Client: The target is ACB domain-containing protein, and the binder is a nanobody; both chains are numbered sequentially.
Target sequence: MSEAFNKAAEDVKVLKSTPSNEELLELYGLFKQATVGDVNTDRPGMFDLKGKSKWDSWKGREGLSKADAEAKYIETANGLIAKYGKA
Starting binder sequence, the first running best: DVQLVESGGGLVNPGGSLRLSCAASGRISSIAQTGWFRQAPGKEREFVVAILGNGDTYDAVSLEGRFTISRDNAKNTVYLQINSLRPEDTAVYYCASASLLSPYGKMDEDEVDYWGQGTLVTVSS

Here is the predicted structure of the unmutated complex.
């Protein structure tokens, strides 16, 4: 992973406020696509609604190259950093 | 690297209470969430509760509010208070930390970067 990716990932951990679950879902899906690539697990079952949402976010980025997902992650993370501010 | 050390496990009677501790050392600035998992005999390890950097907490719905997580930032220690203990709470309890800030506060095992050694809680039946 690039230095910019690593910095962005580190900075979102120290925001003044926790982003919404929707914002965190987007970061999660991009992070998994950038670090793992296309989804490689089965969709979670009926009793794991939160796990299904996380998986669906990752699945929704299927087909993005790791490099493209990395760039989108950096852009998204930096937007959250600007929105919430670092502590 | 982060090291997590649990303590406070033991044998308790049903209806009793127990407080577990998880002391963190090392690269503590990398921690976005700290939480607890448990593994009962013959079962898969399951999420119990987590605390985020802003102090928000999330617990598994089935726990009925009997499990409370708190943090002492000066000591880099997270506590799990377990009340109204039942025999089905018997398990090894694991402290866990993640550098990825997880949606909904629920940590999945594949998101955990560092685990403690575990501490055994036994509730007599």
């Amino acid at each position: 992973m690039s230095e910019a990716f690593n910095k962005a990932a580190e900075d979102v951990k120290v925001l003044k406020s926790t982003p919404s679950n929707e914002e965190l879902l987007e970061l999660y899906g991009l992070f998994k696509q950038a670090t793992v690539g296309d989804v490689n697990t089965d969709r979670p079952g009926m009793f794991d609604l939160k796990g299904k949402s996380k998986w669906d976010s990752w699945k929704g980025r299927e087909g993005l190259s790791k490099a493209d997902a990395e760039a989108k992650y950096i852009e998204t993370a930096n937007g959250l950093i600007a929105k919430y501010g670092k502590a | 690297d982060v090291q997590l050390v649990e303590s406070g496990g033991g044998l308790v009677n049903p209806g009793g209470s127990l407080r577990l501790s998880c002391a963190a050392s090392g690269r503590i600035s990398s921690i976005a969430q700290t939480g607890w998992f448990r593994q009962a005999p013959g079962k898969e390890r399951e999420f119990v509760v987590a605390i985020l950097g802003n102090g928000d907490t999330y617990d598994a719905v089935s726990l009925e509010g009997r499990f409370t997580i708190s943090r002492d930032n000066a000591k880099n220690t997270v506590y799990l208070q377990i009340n109204s203990l039942r025999p089905e709470d018997t398990a090894v309890y694991y402290c866990a930390s993640a550098s990825l800030l997880s949606p909904y506060g629920k940590m999945d095992e594949d998101e955990v970067d560092y685990w403690g050694q575990g501490t055994l809680v036994t509730v007599s039946s």
All structures and effects discussed here are computed by a structural model; they are likely, but nobody has verified them by measurement.

Start in CDR3 with Ala98→Gly + Tyr104→Phe + Lys106→Arg. Ala98 has no steady target contact. Tyr104 makes a backbone H-bond to target Asn21 and packs against Asn21, Leu25, Lys50 and Ser53, while Lys106 only grazes target Lys54. Would these substitutions help or hurt the predicted interaction with the target?

Consultant: Neither, really; predicted binding is about equal, so the starting design remains the running best. Phe104 keeps every listed contact of Tyr104, probably because it keeps the aromatic ring. Gly98 touches Lys13 lightly, and Arg106 has no steady contact.

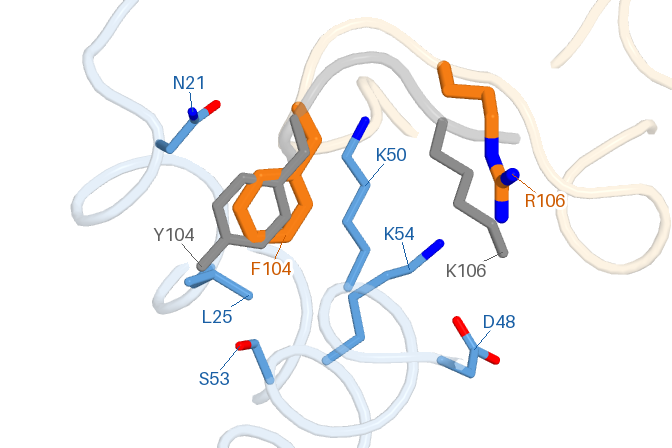
Tyr104→Phe and Lys106→Arg near target Asn21, Leu25, Asp48, Lys50, Ser53 and Lys54, with old side chains gray, new ones orange and target residues blue. Throughout, dashed lines are the polar contacts of just the one model drawn; the text goes by what most predictions agree on, which may be fewer bonds.

Client: Next, Asn54→Asp + Tyr104→Lys. Asn54, in CDR2, H-bonds to target Thr18, and Tyr104 has the contacts just described. Tighter or looser predicted binding after this pair?

Consultant: Looser, by prediction, and neither substitution is kept. The mutant's placement on the target is too uncertain to read new contacts. Lys104 gives up the aromatic ring and brings a positive charge towards target Lys50, a likely handicap, though Asn54→Asp may contribute too.

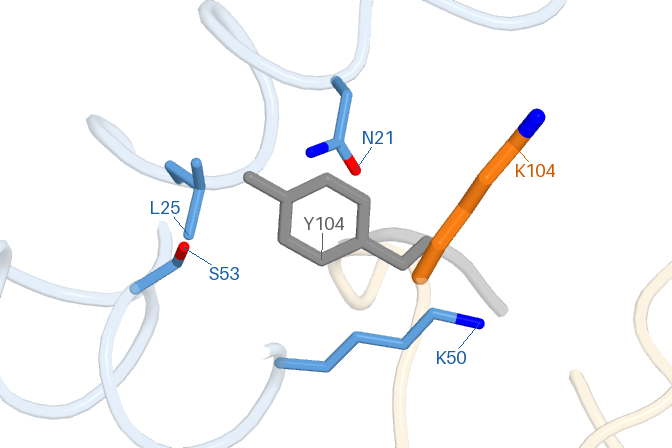
Tyr104→Lys near target Asn21, Leu25, Lys50 and Ser53.

Client: Tell me whether Ser99→Trp + Ser102→Met + Tyr104→Glu leaves predicted binding better or worse than the running best. All three sit in CDR3: Ser99 lightly touches target Lys13, Ser102 H-bonds to target Lys54, and Tyr104 packs as before.

Consultant: Worse, according to the model, so the running best is unchanged. Again there is no trustworthy arrangement to describe. Glu104 has the opposite charge to Lys50, yet that doesn't rescue the mutant; the lost ring probably matters more. Met102 also cannot replace the serine's H-bond, and the three effects can't be separated.

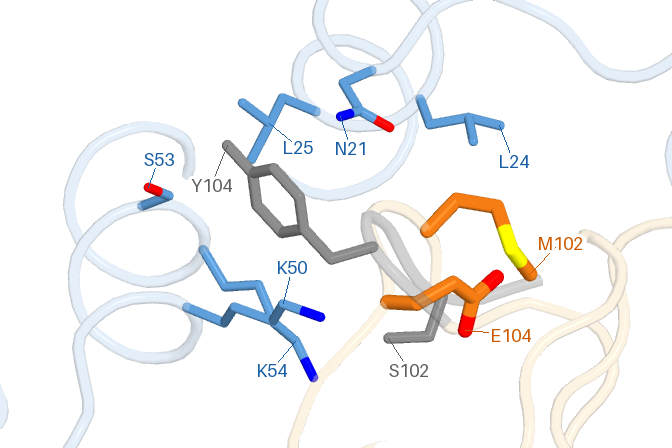
Tyr104→Glu and Ser102→Met near target Asn21, Leu24, Leu25, Lys50, Ser53 and Lys54.

Client: Would Ser30→Ala + Leu101→Tyr help or hurt? Ser30, in CDR1, makes a backbone H-bond to target Lys13, and Leu101, in CDR3, packs against target Leu24.

Consultant: Hurt, the predictions say, and both are dropped. The new interface isn't resolved well enough to list contacts. Tyr101 is larger and more polar than leucine, which may suit the nonpolar Leu24 less well. The share due to Ala30 is unknown.

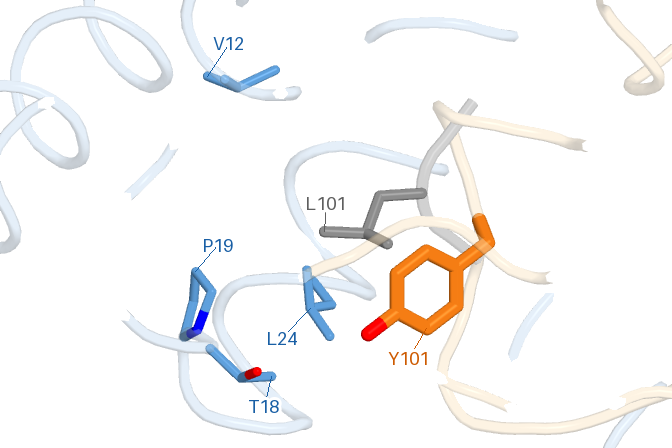
Leu101→Tyr near target Val12, Thr18, Pro19 and Leu24.

Client: Now two glycines in CDR3, Ser99→Gly + Pro103→Gly. Ser99 just brushes Lys13; Pro103 packs against target Leu24, Leu25, Tyr28 and Lys54. Tighter or looser?

Consultant: Much looser, as modelled, so the running best stands. No reliable set of contacts emerges for the mutant. Gly103 has no side chain to cover the two leucines and Tyr28, which is the likelier source of the loss, although Ser99 changes as well.

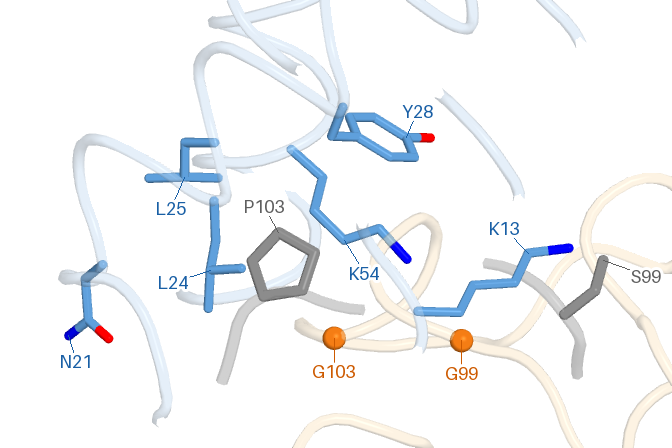
Pro103→Gly and Ser99→Gly near target Lys13, Asn21, Leu24, Leu25, Tyr28 and Lys54.

Client: Tell me whether Ala32→Pro + Glu111→Asp makes predicted binding better or worse. Ala32, in CDR1, packs against target Lys13, and Glu111, in CDR3, forms a salt bridge with target Lys54.

Consultant: Better, in the predictions, and this mutant becomes the running best, carrying Pro32 and Asp111. Asp111 now pairs with both Lys32 and Lys54, so an acid near two lysines is a plausible reason. Pro32 touches Lys13 only lightly. Elsewhere Leu101 gains packing on Lys13, while Asn54 loses its H-bond to Thr18.

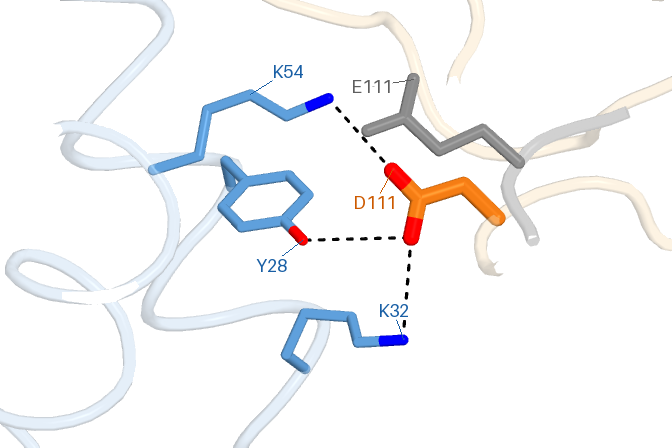
Glu111→Asp near target Tyr28, Lys32 and Lys54.

Client: On that background, would Ser30→Lys + Asn54→Tyr help or hurt? Ser30 now H-bonds to and packs against target Glu10. Asn54 packs against target Val14, and its side chain H-bonds to the backbone of Leu15.

Consultant: Hurt, and badly, in the predictions; Pro32 and Asp111 stay, and these two go. The model offers no firm position for either new side chain. Lys30 could in principle attract Glu10, so charge there doesn't explain the loss. Tyr54 is far bulkier than asparagine and lacks its amide, which may be the problem.

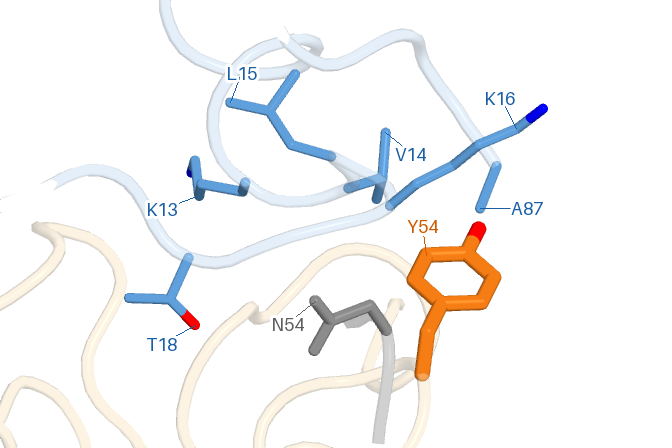
Asn54→Tyr near target Lys13, Val14, Leu15, Lys16, Thr18 and Ala87.

Client: Next, Ser30→Thr + Leu101→Val. Ser30 still contacts Glu10 as above, and Leu101 packs against target Val12, Lys13 and Leu24. Tighter or looser?

Consultant: Far looser, by computation, so neither is adopted. The replacement contacts can't be assigned with confidence. Val101 is nonpolar but smaller than leucine, so it may cover less of Val12 and Leu24. Thr30 retains a hydroxyl, and its part in the loss is unclear.

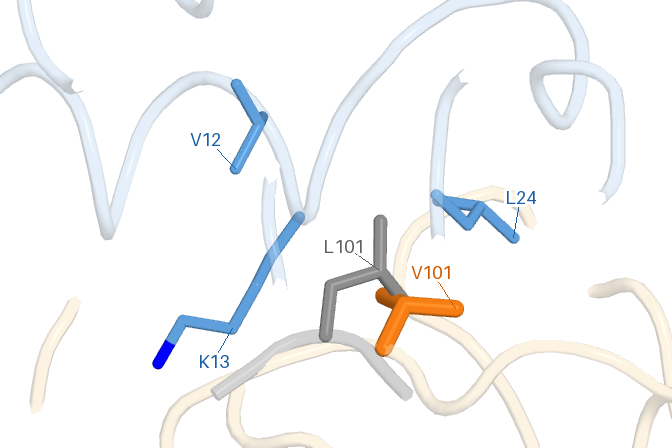
Leu101→Val near target Val12, Lys13 and Leu24.

Client: Tell me whether Leu100→Val + Pro103→Glu, both in CDR3, leaves predicted binding better or worse than the running best. Leu100 packs against target Tyr28 and Phe31; Pro103 packs against Leu24, Leu25, Tyr28 and Lys54.

Consultant: Much worse, the model suggests, and the running best doesn't change. No dependable contacts are available for the pair. Glu103 places a charge among largely nonpolar neighbours, and nearby Lys54 evidently doesn't compensate. Val100, smaller than leucine, could add to the loss.

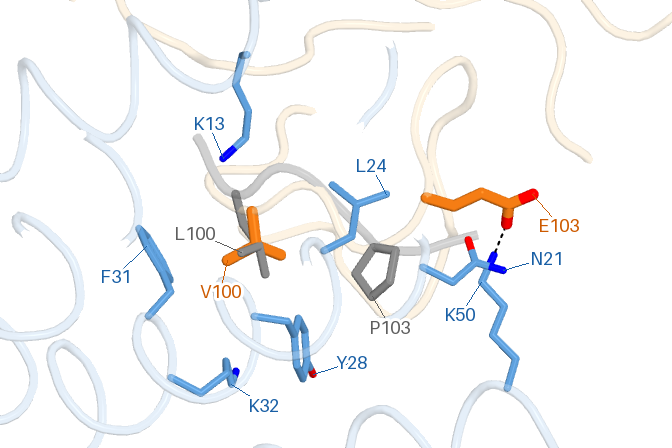
Pro103→Glu and Leu100→Val near target Lys13, Asn21, Leu24, Tyr28, Phe31, Lys32 and Lys50.

Client: Would Leu100→Tyr + Tyr104→Phe help or hurt? Leu100 sits on Tyr28 and Phe31, and Tyr104 keeps its backbone H-bond to Asn21 and its packing on Asn21, Leu25, Lys50 and Ser53.

Consultant: Hurt, by the model's estimate, so Leu100 and Tyr104 remain. Both new residues keep the listed contacts of the old ones. The losses are next door: Leu101 no longer packs on Val12 or Lys13, nor Pro103 on Tyr28. The bulkier Tyr100 may disturb these neighbours, but that is only an inference.

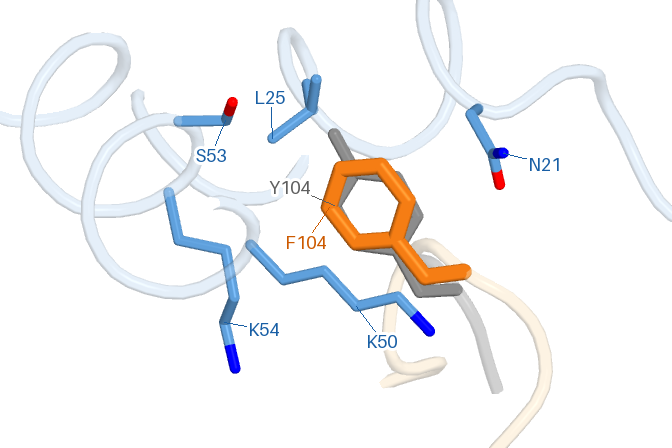
Tyr104→Phe near target Asn21, Leu25, Lys50, Ser53 and Lys54.

Client: Next, Ser30→Gly + Asp108→Gly. Ser30 H-bonds to and packs on Glu10, and Asp108, in CDR3, forms a salt bridge with Lys54. Tighter or looser?

Consultant: Far looser in the predictions, and both are rejected. The modelled complex is too uncertain to show what replaces the old contacts. Glycine can supply neither the serine's hydroxyl nor the aspartate's charge, so losing both anchors is a reasonable explanation; their shares are unknown.

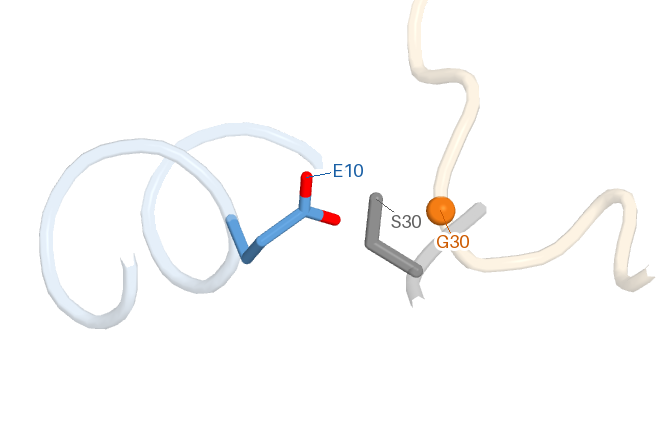
Ser30→Gly near target Glu10.

Client: Tell me whether Lys106→Asp alone leaves predicted binding better or worse. Lys106 barely meets target Lys54.

Consultant: Better, by prediction, and Asp106 joins Pro32 and Asp111 in the running best. It forms a salt bridge with Lys54, where the old lysine had the same charge as its neighbour. As a lone substitution, it can take the credit. There is a cost: Tyr104 loses packing on Ser53, and Asp111 loses its salt bridge with Lys54.

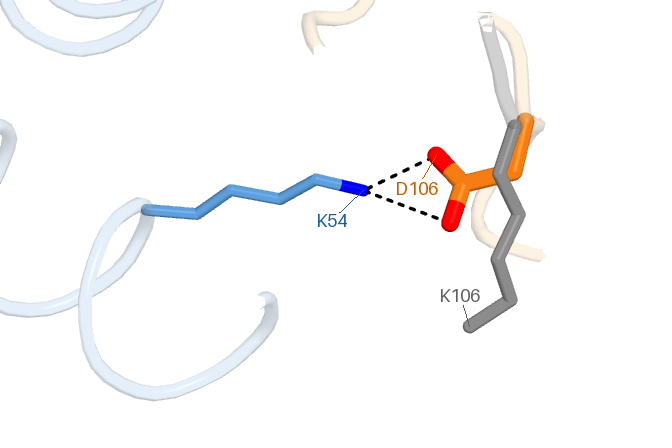
Lys106→Asp near target Lys54.

Client: Would Ser30→Ile + Tyr104→Gln help or hurt this new running best? Ser30 packs on Glu10. Tyr104 has its backbone H-bond to Asn21 and packs on Asn21, Leu25, Lys50 and Lys54.

Consultant: Hurt, by a large predicted margin, so neither is carried forward. Ile30 finds no steady partner, and Gln104 packs only on Lys50, without the H-bond to Asn21. Glutamine is polar but has no aromatic ring, which probably explains much of the lost packing.

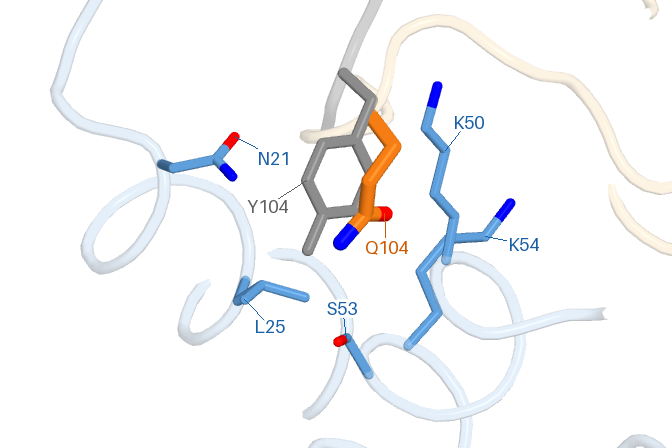
Tyr104→Gln near target Asn21, Leu25, Lys50, Ser53 and Lys54.

Client: Take Leu100→Val + Ser102→Tyr. Leu100 packs on Tyr28 and Phe31, and Ser102 H-bonds to Lys54. Tighter or looser?

Consultant: Much looser, the model indicates, and the running best holds. Val100 still packs on Tyr28 and Phe31, but Tyr102 only skims Leu24 and Lys54. Asp111 gains an H-bond to Tyr28, while Tyr104 loses packing on Lys54 and Asp106 loses its salt bridge there. The large Tyr102 may crowd the contacts around Lys54.

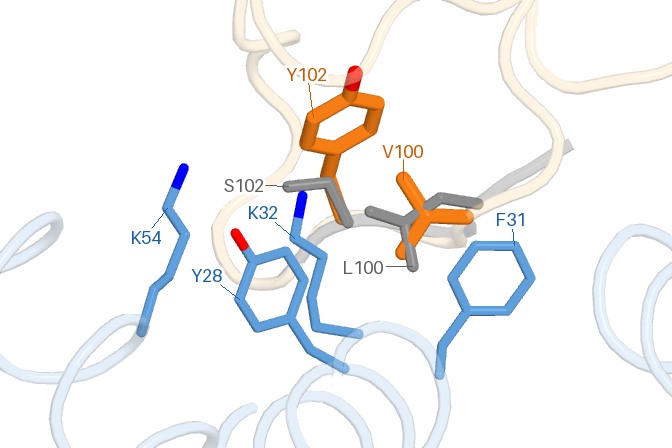
Leu100→Val and Ser102→Tyr near target Tyr28, Phe31, Lys32 and Lys54.

Client: Tell me whether Pro32→Ala + Ser99→Asp + Leu100→Ile leaves predicted binding better or worse. Pro32 touches Lys13 lightly, Ser99 makes a backbone H-bond to Lys13, and Leu100 packs on Tyr28 and Phe31.

Consultant: Better, by prediction. The running best now has Ala32 again, as at the start, with Asp99, Ile100, Asp106 and Asp111. Asp99 keeps the backbone H-bond, and its negative charge may suit Lys13. Ile100 adds packing on Lys32, Asp108 packs on Lys54, and Asp111 H-bonds to and packs on Tyr28. No single substitution can be credited.

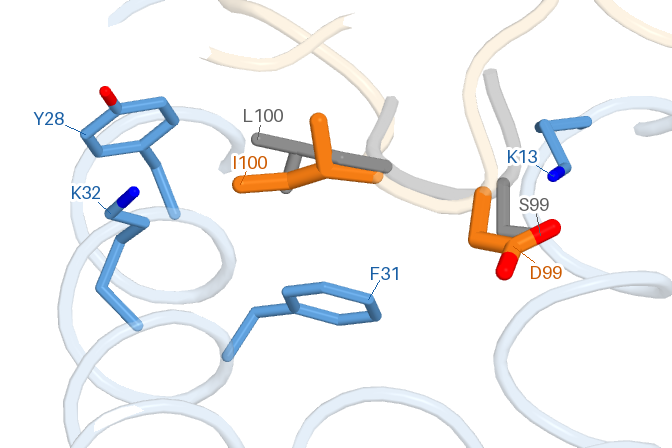
Leu100→Ile and Ser99→Asp near target Lys13, Tyr28, Phe31 and Lys32.

Client: Would Ile100→Glu + Tyr104→Trp help or hurt? Ile100 packs on Tyr28, Phe31 and Lys32; Tyr104 H-bonds through its backbone to Asn21 and packs on Asn21, Leu25, Lys50 and Lys54.

Consultant: Hurt, severely, in the predictions, so both revert. Trp104 keeps all those contacts and adds Ser53. Glu100 still packs on Tyr28 and Phe31 but loses Lys32. Ser30 gains a backbone H-bond to Lys13 and Pro103 gains packing on Asn21, while Pro103 loses Tyr28 and Asp108 loses Lys54. A charge at 100, against two aromatic residues, is the likelier fault.

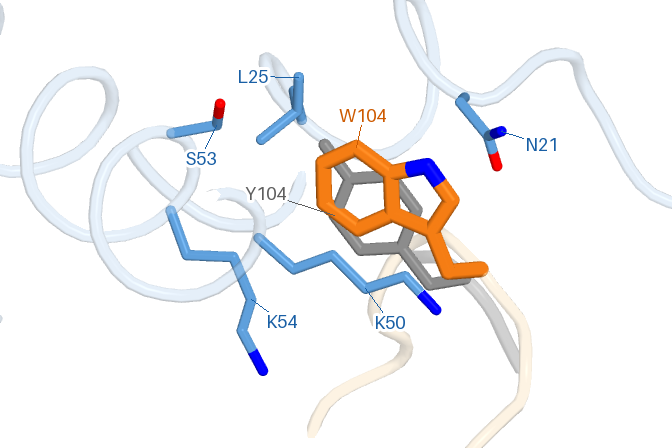
Tyr104→Trp near target Asn21, Leu25, Lys50, Ser53 and Lys54.

Client: Now Asp56→Lys + Ile100→Leu + Tyr104→Thr. Asp56, in CDR2, H-bonds to Thr18; Ile100 and Tyr104 have the contacts just given. Tighter or looser?

Consultant: Far looser, as computed, and none is kept. Lys56 has no steady contact. Leu100 matches the contacts of Ile100, so it is a less obvious culprit. Thr104 packs only on Lys50, with its backbone H-bond moved there from Asn21; a small side chain without a ring probably can't cover the old surface. Ser102 and Asp108 also lose their contacts with Lys54.

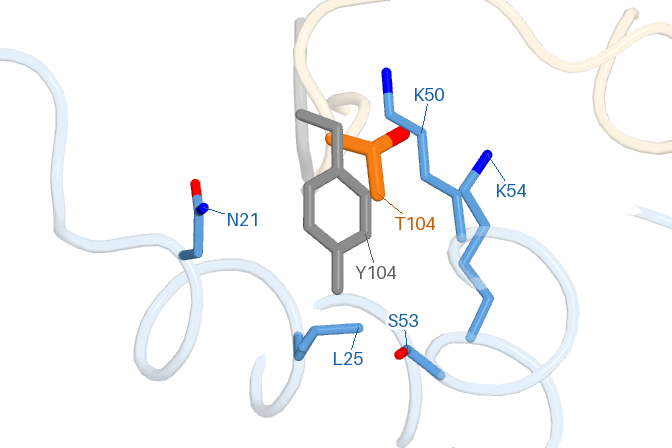
Tyr104→Thr near target Asn21, Leu25, Lys50, Ser53 and Lys54.

Client: Tell me whether Ile31→Val + Asp106→Asn leaves predicted binding better or worse than the running best. Ile31, in CDR1, has no steady contact, and Asp106 forms a salt bridge with Lys54.

Consultant: Better, the model predicts, and both are carried forward. Val31 packs on Glu10 and Val14, and nonpolar contact with Val14 is a plausible benefit. Asn106 exchanges the salt bridge for an H-bond to Lys54, so polar contact survives without the charge. Which substitution brings the gain isn't known.

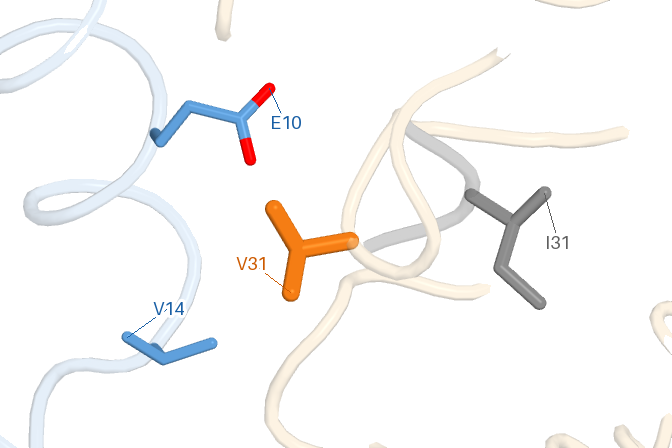
Ile31→Val near target Glu10 and Val14.

Client: Which design is the overall best, then?

Consultant: This last mutant, predicted to bind far better than the starting design. It differs from the start by Ile31→Val, Ser99→Asp, Leu100→Ile, Lys106→Asn and Glu111→Asp.
Final binder sequence: DVQLVESGGGLVNPGGSLRLSCAASGRISSVAQTGWFRQAPGKEREFVVAILGNGDTYDAVSLEGRFTISRDNAKNTVYLQINSLRPEDTAVYYCASADILSPYGNMDEDDVDYWGQGTLVTVSS

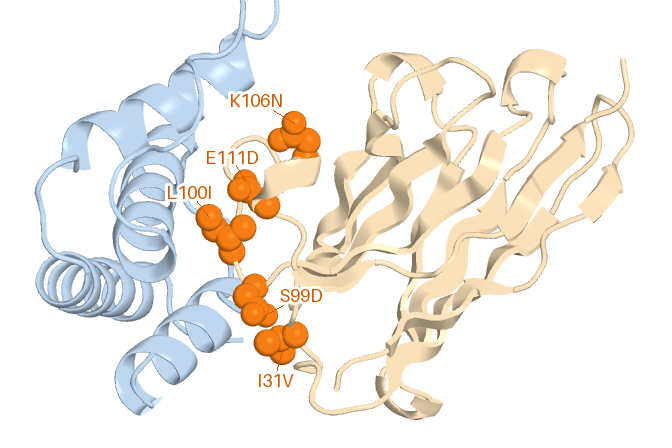
The whole final complex, with the target pale blue, the binder pale orange and the side chains that differ from the start shown as orange spheres.

Client: What does this target want from a binder?

Consultant: The predictions favor a nonpolar and aromatic CDR3 core ringed by polar and acidic side chains. At 104, keep an aromatic residue. Lys, Glu, Gln and Thr all appear in losing mutants, while Phe and Trp preserve the contacts, though neither is part of a winning one. At 100, Leu or Ile suits Tyr28 and Phe31; mutants with Val, Tyr or Glu do worse. Keep Leu101 against Val12 and Leu24, and Pro103 against Leu24, Leu25 and Tyr28. Their replacements always came with other changes, so the evidence is suggestive.

Around Lys32 and Lys54, the predictions favor Asp108, Asp111 and a short polar or acidic residue at 106. Only Lys106→Asp was tested alone. Ser102 also reaches Lys54, and mutants with Met or Tyr there lose.

Towards Lys13, Asp99 accompanies a predicted gain, whereas Gly and Trp accompany losses. In CDR2, Asn54 and Asp56 offer H-bonds around Leu15 and Thr18; Asp or Tyr at 54, or Lys at 56, appears only in losing mutants. In CDR1, Val31 looks useful beside Val14, and Ser30 is best left alone, since every mutant that changes it loses, always with a second substitution.

Above all, the predictions favor avoiding three things: stripping the CDR3 core to glycine, putting charge into it, and placing new positive charge beside the target's lysines.